# A nanobody against a PemK/MazF family toxin

The target, a type II toxin-antitoxin system PemK/MazF family toxin from Hyphomicrobiales: MICDFADIVVVPFPFTDQPITKRRPAMVFSSTEFNSETGQTVLAMITTAAAGNWPNDVEIVDTRSAGLDHQSFVRWKMFTLPNQLVLRKVGTLSEGDMNGLRRSTRSSFPACTT

The starting binder, a nanobody: EVQLVESGGGLVQPGGSLRLSCAASGSLSNIVGEAWYRQAPGKGRELVAGIIFYTNIVYADSVKGRFTISRDNAKNTLYLQMNSLRPEDTAVYYCAFEKLNREKEEIYRYWGQGTLVTVSS

This is the structural model for those sequences.
Amino acid sequence: MICDFADIVVVPFPFTDQPITKRRPAMVFSSTEFNSETGQTVLAMITTAAAGNWPNDVEIVDTRSAGLDHQSFVRWKMFTLPNQLVLRKVGTLSEGDMNGLRRSTRSSFPACTT
Amino acid sequence: EVQLVESGGGLVQPGGSLRLSCAASGSLSNIVGEAWYRQAPGKGRELVAGIIFYTNIVYADSVKGRFTISRDNAKNTLYLQMNSLRPEDTAVYYCAFEKLNREKEEIYRYWGQGTLVTVSS
Repeated sequence: MICDFADIVVVPFPFTDQPITKRRPAMVFSSTEFNSETGQTVLAMITTAAAGNWPNDVEIVDTRSAGLDHQSFVRWKMFTLPNQLVLRKVGTLSEGDMNGLRRSTRSSFPACTT
Repeated sequence: EVQLVESGGGLVQPGGSLRLSCAASGSLSNIVGEAWYRQAPGKGRELVAGIIFYTNIVYADSVKGRFTISRDNAKNTLYLQMNSLRPEDTAVYYCAFEKLNREKEEIYRYWGQGTLVTVSS
């Protein structure tokens, strides 16, 4: 399927030994135009609770709009999938959470956002 | 529905090299990951190296810098280049592929038969 920037999607997560962790939420970071033209989607991982010491995690405050049931964070652990492996869309970041995302993007990728 | 056949195992001295191959056949659509596991005598099976999401490569800490995973897409073959081999690398090495069933949203793992690698003087 073809998604847009800030969509929240479900993706496969191979080679885990726990069945419940074989599918994970992720945030779409690439635009619809890029995804359509390349056949690829760039994603950032979504994690529950701020486990670990990753810099610039973005808390998702409006989890309902994002289609998420738990406290969640966007983490700048990026990966790319073919569009056909994106399983389904479950939501989109709220406008308020977009502001947190923009701040973190400037901190994490300063040459790309100035 | 996926068949995997490993080859290239054998006896080698410490410091030596081996190249393992895993030939894949059958229904190879929607493969989301490919990996090498190993099982030493009396131990559980452990991940050695993997390619996930077609481009993301992972290694066990014990093999980093010594082993290299690669794939030949034209031959549907996964490789493991093993350099600077140590006695503790002695194990049966298994190839594994994981295939996505999109309709059920389930991932199924397929295994090869294994190939024995013995590292000893």

The site includes the target's loop from Phe13 to Asp17, strand residues such as Pro12, Arg23, Phe79, Leu81, Leu87 and Arg88, and the helical residues Lys22, Gln84 and Leu85. All structures and binding effects here are computed, not measured. Every change is made to the running best binder, whose residues are numbered sequentially rather than by an antibody scheme.

## Around the target's Phe15 and Gln84

Binder Ile52 in CDR2 rests against target Pro14 and Phe15, and Phe97 in CDR3 grazes Phe15. Is Ile52Leu/Phe97Asp better, worse or the same for binding? It is predicted to be worse, with no reliable pose. Aspartate may be unwelcome in a hydrophobic position, but the two changes cannot be separated.

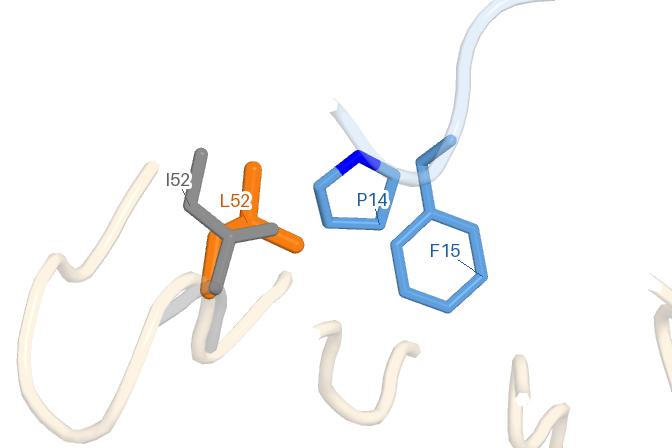
Ile52Leu overlaid on the earlier pose by target Pro14 and Phe15, with the old side chain gray, the new one orange and target residues blue. Throughout, dashed lines are the polar contacts of just the one model drawn; some don't hold up in repeat predictions, and the text doesn't count them.

Arg102 in CDR3 hydrogen-bonds to the backbone of target Gln84 and Val86. If we make Arg102Gln, do we lose affinity? Yes, predicted affinity falls, and the binder's placement becomes uncertain. Shorter, neutral glutamine may not reach both partners.

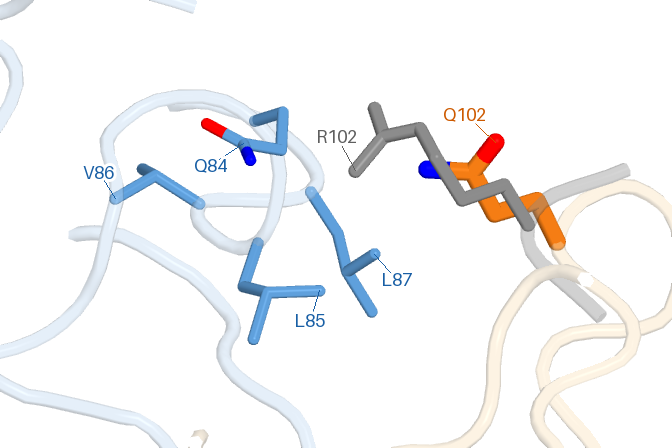
Arg102Gln beside target Gln84, Leu85, Val86 and Leu87.

In CDR3, Ala96 skims target Phe15, and Arg109 sits near the similarly charged target Lys22. Does Ala96Val/Arg109Leu strengthen or weaken the complex? It greatly weakens the modelled complex, leaving no dependable pose. Any relief of repulsion may be outweighed by crowding from valine or by losing arginine.

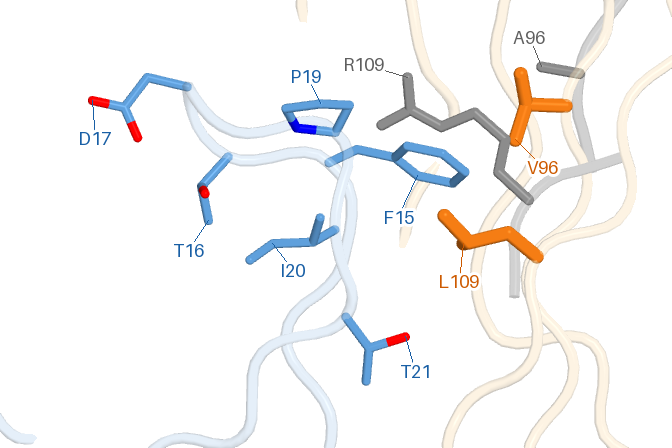
Ala96Val/Arg109Leu near target Phe15, Thr16 and Asp17.

## Along the target's Pro12, Pro14 and charged edge

Asn56 in CDR2 brushes target Phe79, and Ile107 in CDR3 lies against target Pro12 and Lys22. Does Asn56Gln/Ile107Pro reduce the binder's hold? No, the predicted hold becomes firmer, and this is the new running best.

Pro107 keeps both contacts, while Gln56 lightly meets target Lys77, Met78 and Phe79. Binder Glu106 gains contact with Lys22 and a salt bridge to target Arg23. The Glu98 salt bridge to Lys22, the Arg102 bond to Val86 and the Arg109 repulsion disappear. Proline may stiffen CDR3 in a useful shape, though this trial cannot divide the credit.

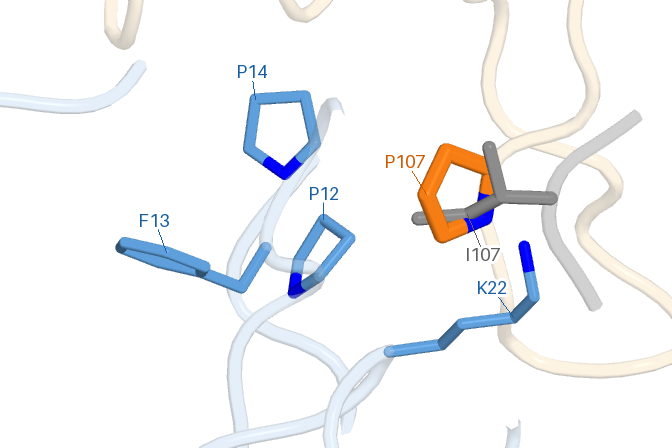
Ile107Pro beside target Pro12, Pro14 and Lys22.

Glu105 in CDR3 forms a salt bridge with target Arg88, and its backbone hydrogen-bonds to target Arg23. How does Glu105Trp compare with the running best? It is predicted to bind far worse, without a trustworthy pose. Tryptophan removes the charge pairing and probably adds awkward bulk.

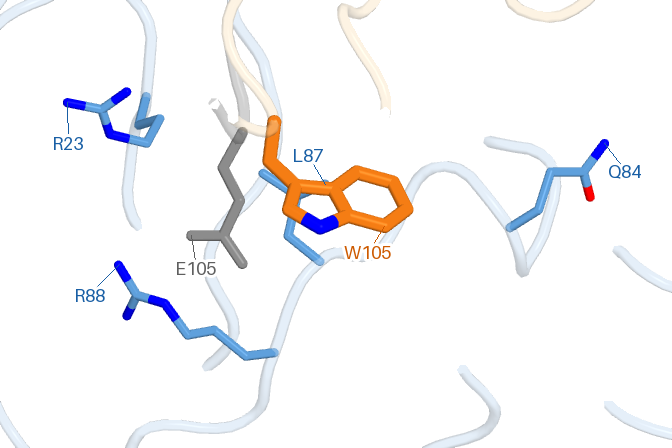
Glu105Trp overlaid on the earlier pose near target Arg23, Leu87 and Arg88.

Val32 in CDR1 nestles against target Pro12, Pro14 and Leu85. Glu98 in CDR3 touches Pro14 and Phe15 and hydrogen-bonds to the Phe15 backbone. Does Val32Met/Glu98Leu cost affinity? Yes, computed affinity falls sharply, and no convincing pose remains. Leucine's side chain cannot make that bond, and methionine may overfill the space; either could be responsible.

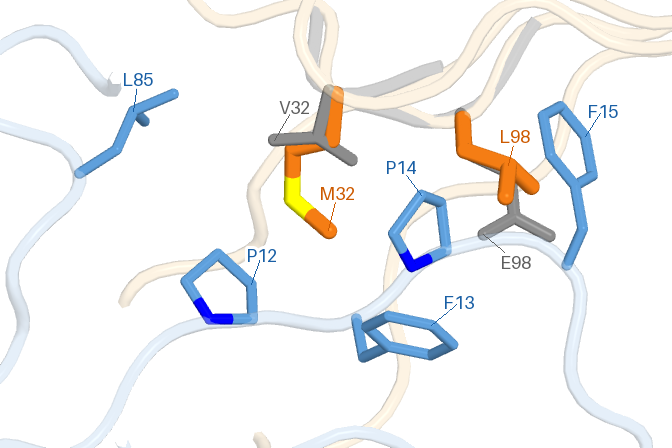
Val32Met/Glu98Leu overlaid on the earlier pose by target Pro12, Pro14, Phe15 and Leu85.

Does Glu98Lys alone, replacing that same partner of the target's Phe15 backbone, strengthen or weaken the complex? The prediction is a much weaker complex with no settled pose. Lysine cannot accept a hydrogen bond as glutamate does, and target Lys22 may repel it.

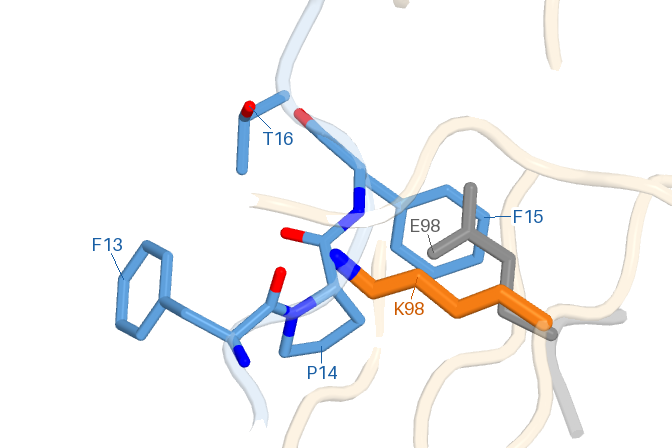
Glu98Lys overlaid on the earlier pose beside target Pro14, Phe15 and Thr16.

## CDR1, CDR2 and the target's hydrophobic patch

Ile51 in CDR2 has only a glancing contact with target Phe15. Does Ile51Tyr loosen the binder's hold? No, the predicted hold is about the same, and the change is not kept. Tyrosine is equally remote, which probably explains the small effect. Binder Arg109 gains contact with Phe15, while Ile52 loses target Phe13.

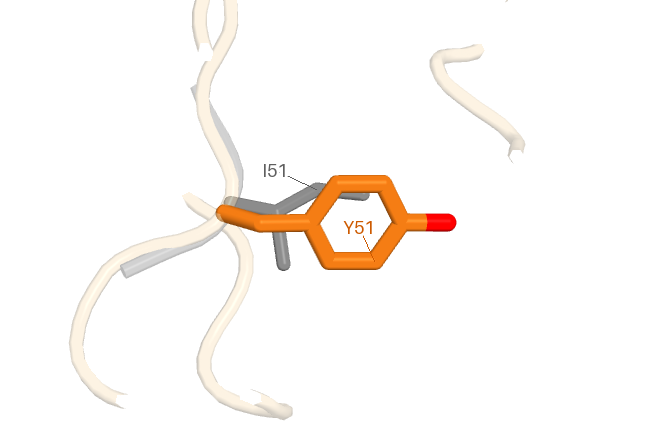
Ile51Tyr, with no target residue close enough to draw.

Phe53 in CDR2 sits among target Phe13, Pro14, Phe79 and Leu81. Is Phe53Tyr better, worse or the same? It is better in the prediction and becomes the running best. Tyrosine keeps those contacts, adds target Pro12 and hydrogen-bonds to its backbone. The hydroxyl likely supplies a polar anchor without sacrificing the ring's fit. Binder Pro107 also reaches Pro14, and Arg109 reaches Phe15.

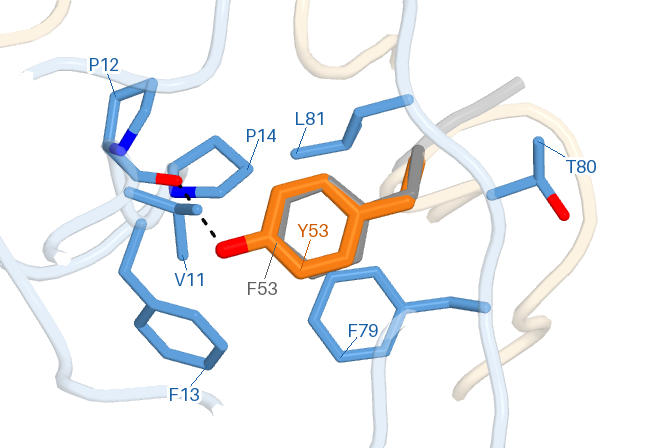
Phe53Tyr among target Pro12, Phe13, Pro14, Phe79 and Leu81.

Asn30 in CDR1 leans on target Leu85. If we make Asn30Leu, do we lose affinity? No, we gain predicted affinity, and the change is carried forward. Leucine touches both Gln84 and Leu85, although binder Arg102 draws back from Gln84. A nonpolar side chain probably suits Leu85 better than an amide does.

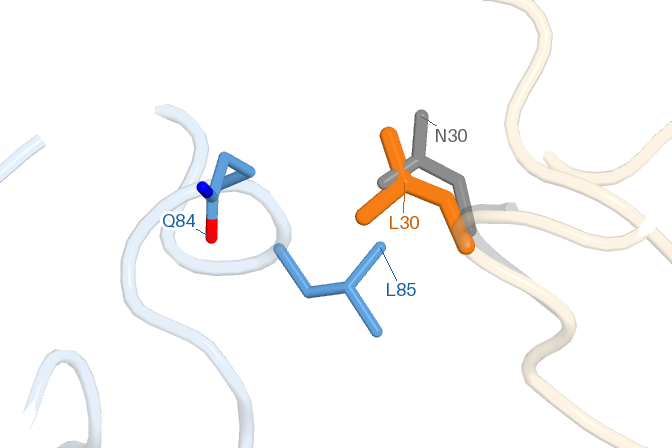
Asn30Leu beside target Gln84 and Leu85.

Binder Glu98 still touches target Pro14 and bonds to the Phe15 backbone. Does Glu98Asp strengthen or weaken the complex? It weakens the computed complex severely, and the pose becomes unreliable. Aspartate keeps the charge but is one carbon shorter, so reach appears to matter.

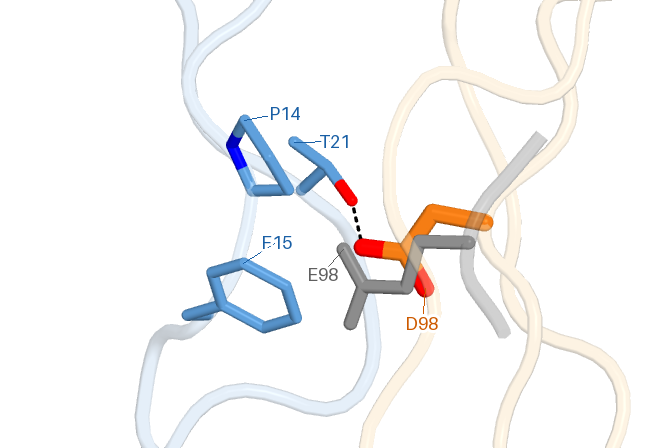
Glu98Asp near target Pro14, Phe15 and Thr21.

Binder Leu30 now covers target Gln84 and Leu85. Does Leu30Gly reduce the hold? Yes, the modelled hold is greatly reduced. Glycine retains only a faint contact with Leu85. The order of leucine, then asparagine, then glycine suggests that this spot rewards nonpolar coverage, and glycine may also loosen the loop.

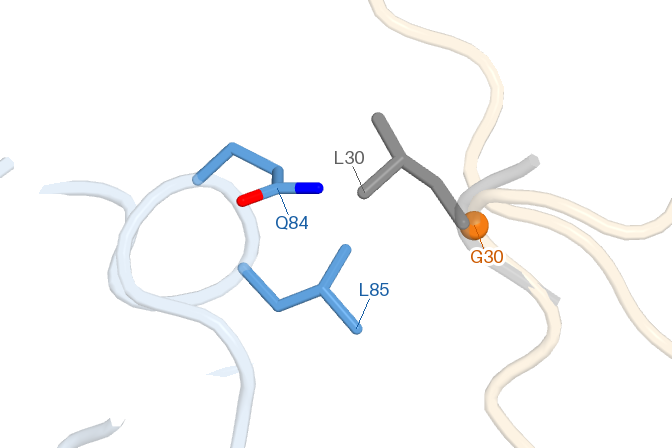
Leu30Gly beside target Gln84 and Leu85.

## CDR3 and the surroundings of the target's Phe15

Binder Pro107 contacts target Pro12, Pro14 and Lys22. How does restoring isoleucine, Pro107Ile, compare with the running best? Predicted binding is far worse. Isoleucine keeps only Pro12. Binder Tyr53 loses target Phe13, Lys104 loses its backbone bond to Arg23, and Glu106 loses Lys22, although Arg102 regains Val86. With Gln56 still present, this isolates proline's value, which plausibly lies in shaping the loop.

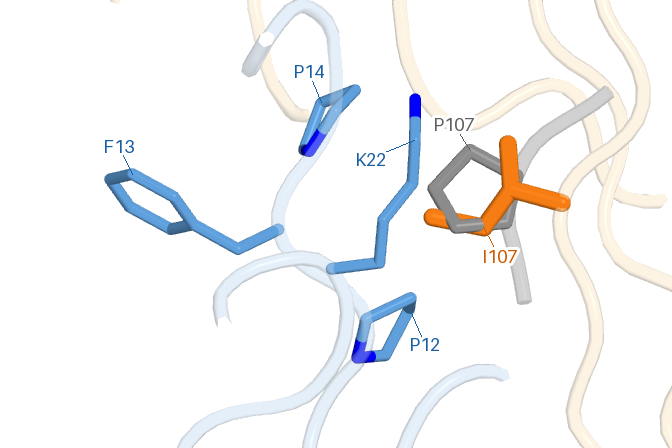
Pro107Ile near target Pro12, Pro14 and Lys22.

Ala35 in CDR1 lies against target Phe15. Does Ala35Val cost affinity? Yes, expected affinity drops steeply, with no credible pose. Two extra methyl groups probably take up room that the Phe15 ring needs.

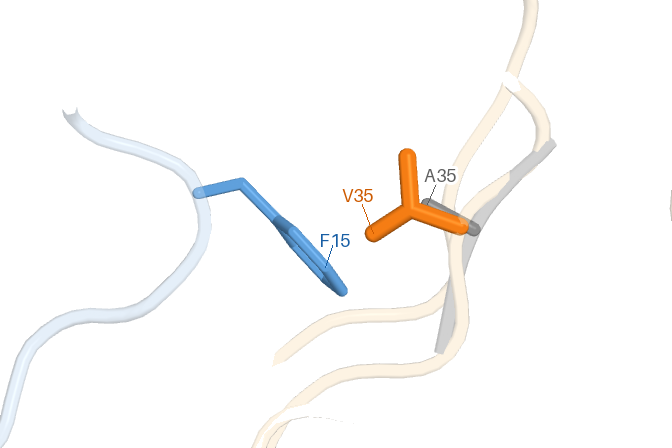
Ala35Val overlaid on the earlier pose beside target Phe15.

Binder Ile51 remains at the fringe of target Phe15. Does Ile51Glu strengthen or weaken the complex? It is predicted to weaken it greatly, leaving the placement uncertain. So slight a contact does not explain this. Since tyrosine is tolerated, the charge may disturb the nanobody's own hydrophobic packing.

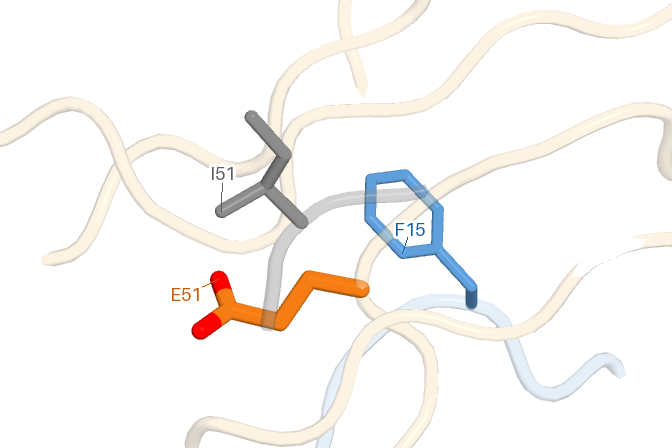
Ile51Glu overlaid on the earlier pose near target Phe15.

Glu34 in CDR1 grazes target Phe15, while Glu106 in CDR3 touches target Lys22 and pairs with Arg23. Does Glu34Met/Glu106Ala reduce the hold? No, the computed hold is essentially unaffected, and the running best stays. Met34 still grazes Phe15, and Ala106 keeps Lys22 without the salt bridge. Binder Tyr54 loses target Pro82. The bridge seems dispensable, unless methionine compensates.

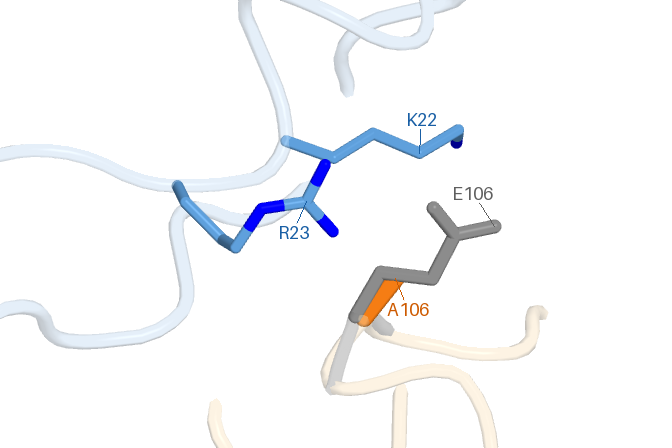
Glu106Ala beside target Lys22 and Arg23.

Binder Arg102 now only skims target Gln84, while Pro107 meets target Pro12, Pro14 and Lys22. Is Arg102Lys/Pro107Ile better, worse or the same? It is far worse in the prediction. Lys102 bonds to the Gln84 backbone, and binder Glu98 pairs with Lys22 again. However, Ile107 misses Pro14, Leu30 loses Leu85, Tyr53 loses Phe13, and Lys104 loses its bond to Arg23. Losing proline is the likely cause, given its effect alone.

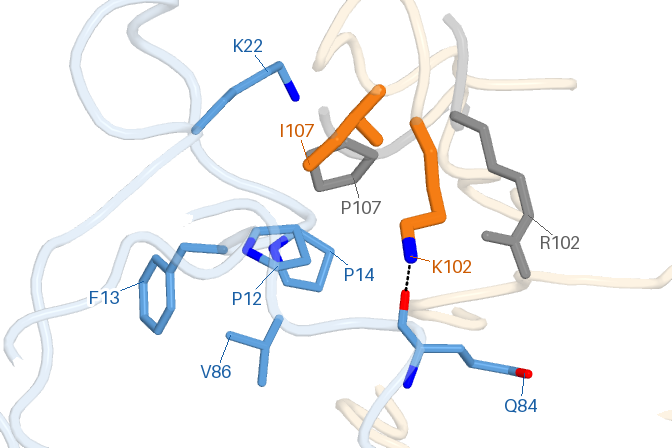
Arg102Lys/Pro107Ile near target Pro12, Pro14, Lys22 and Gln84.

## The whole interface

The overall best design carries Asn30Leu/Phe53Tyr/Asn56Gln/Ile107Pro: EVQLVESGGGLVQPGGSLRLSCAASGSLSLIVGEAWYRQAPGKGRELVAGIIYYTQIVYADSVKGRFTISRDNAKNTLYLQMNSLRPEDTAVYYCAFEKLNREKEEPYRYWGQGTLVTVSS

It is predicted to bind far better than the starting nanobody, with moderate confidence in the modelled interface.

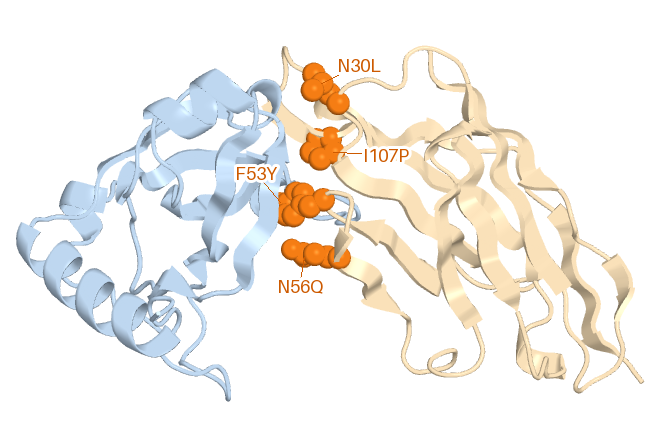
The final complex, with the target pale blue, the binder pale orange and side chains that differ from the start as orange spheres.

The predictions favor a binder that fits closely around the target's stretch from Pro12 to Phe15 and bonds to its backbone. That means tyrosine at binder position 53 for Pro12, glutamate at 98 for Phe15, and a small alanine at 35 beside the Phe15 ring. They also favor proline at 107 against Pro12, Pro14 and Lys22, leucine at 30 over Leu85, and glutamate at 105 opposite Arg88. Binder Val32, Tyr37, Ile52 and Leu100 add hydrophobic contacts, though none is tested alone.

The same predictions argue against extra bulk at 35, a shorter or positive side chain at 98, glycine at 30, glutamate at 51, glutamine at 102, tryptophan at 105 and a return to isoleucine at 107. Salt bridges to the target's Lys22 and Arg23 appear less important than close fit and loop shape.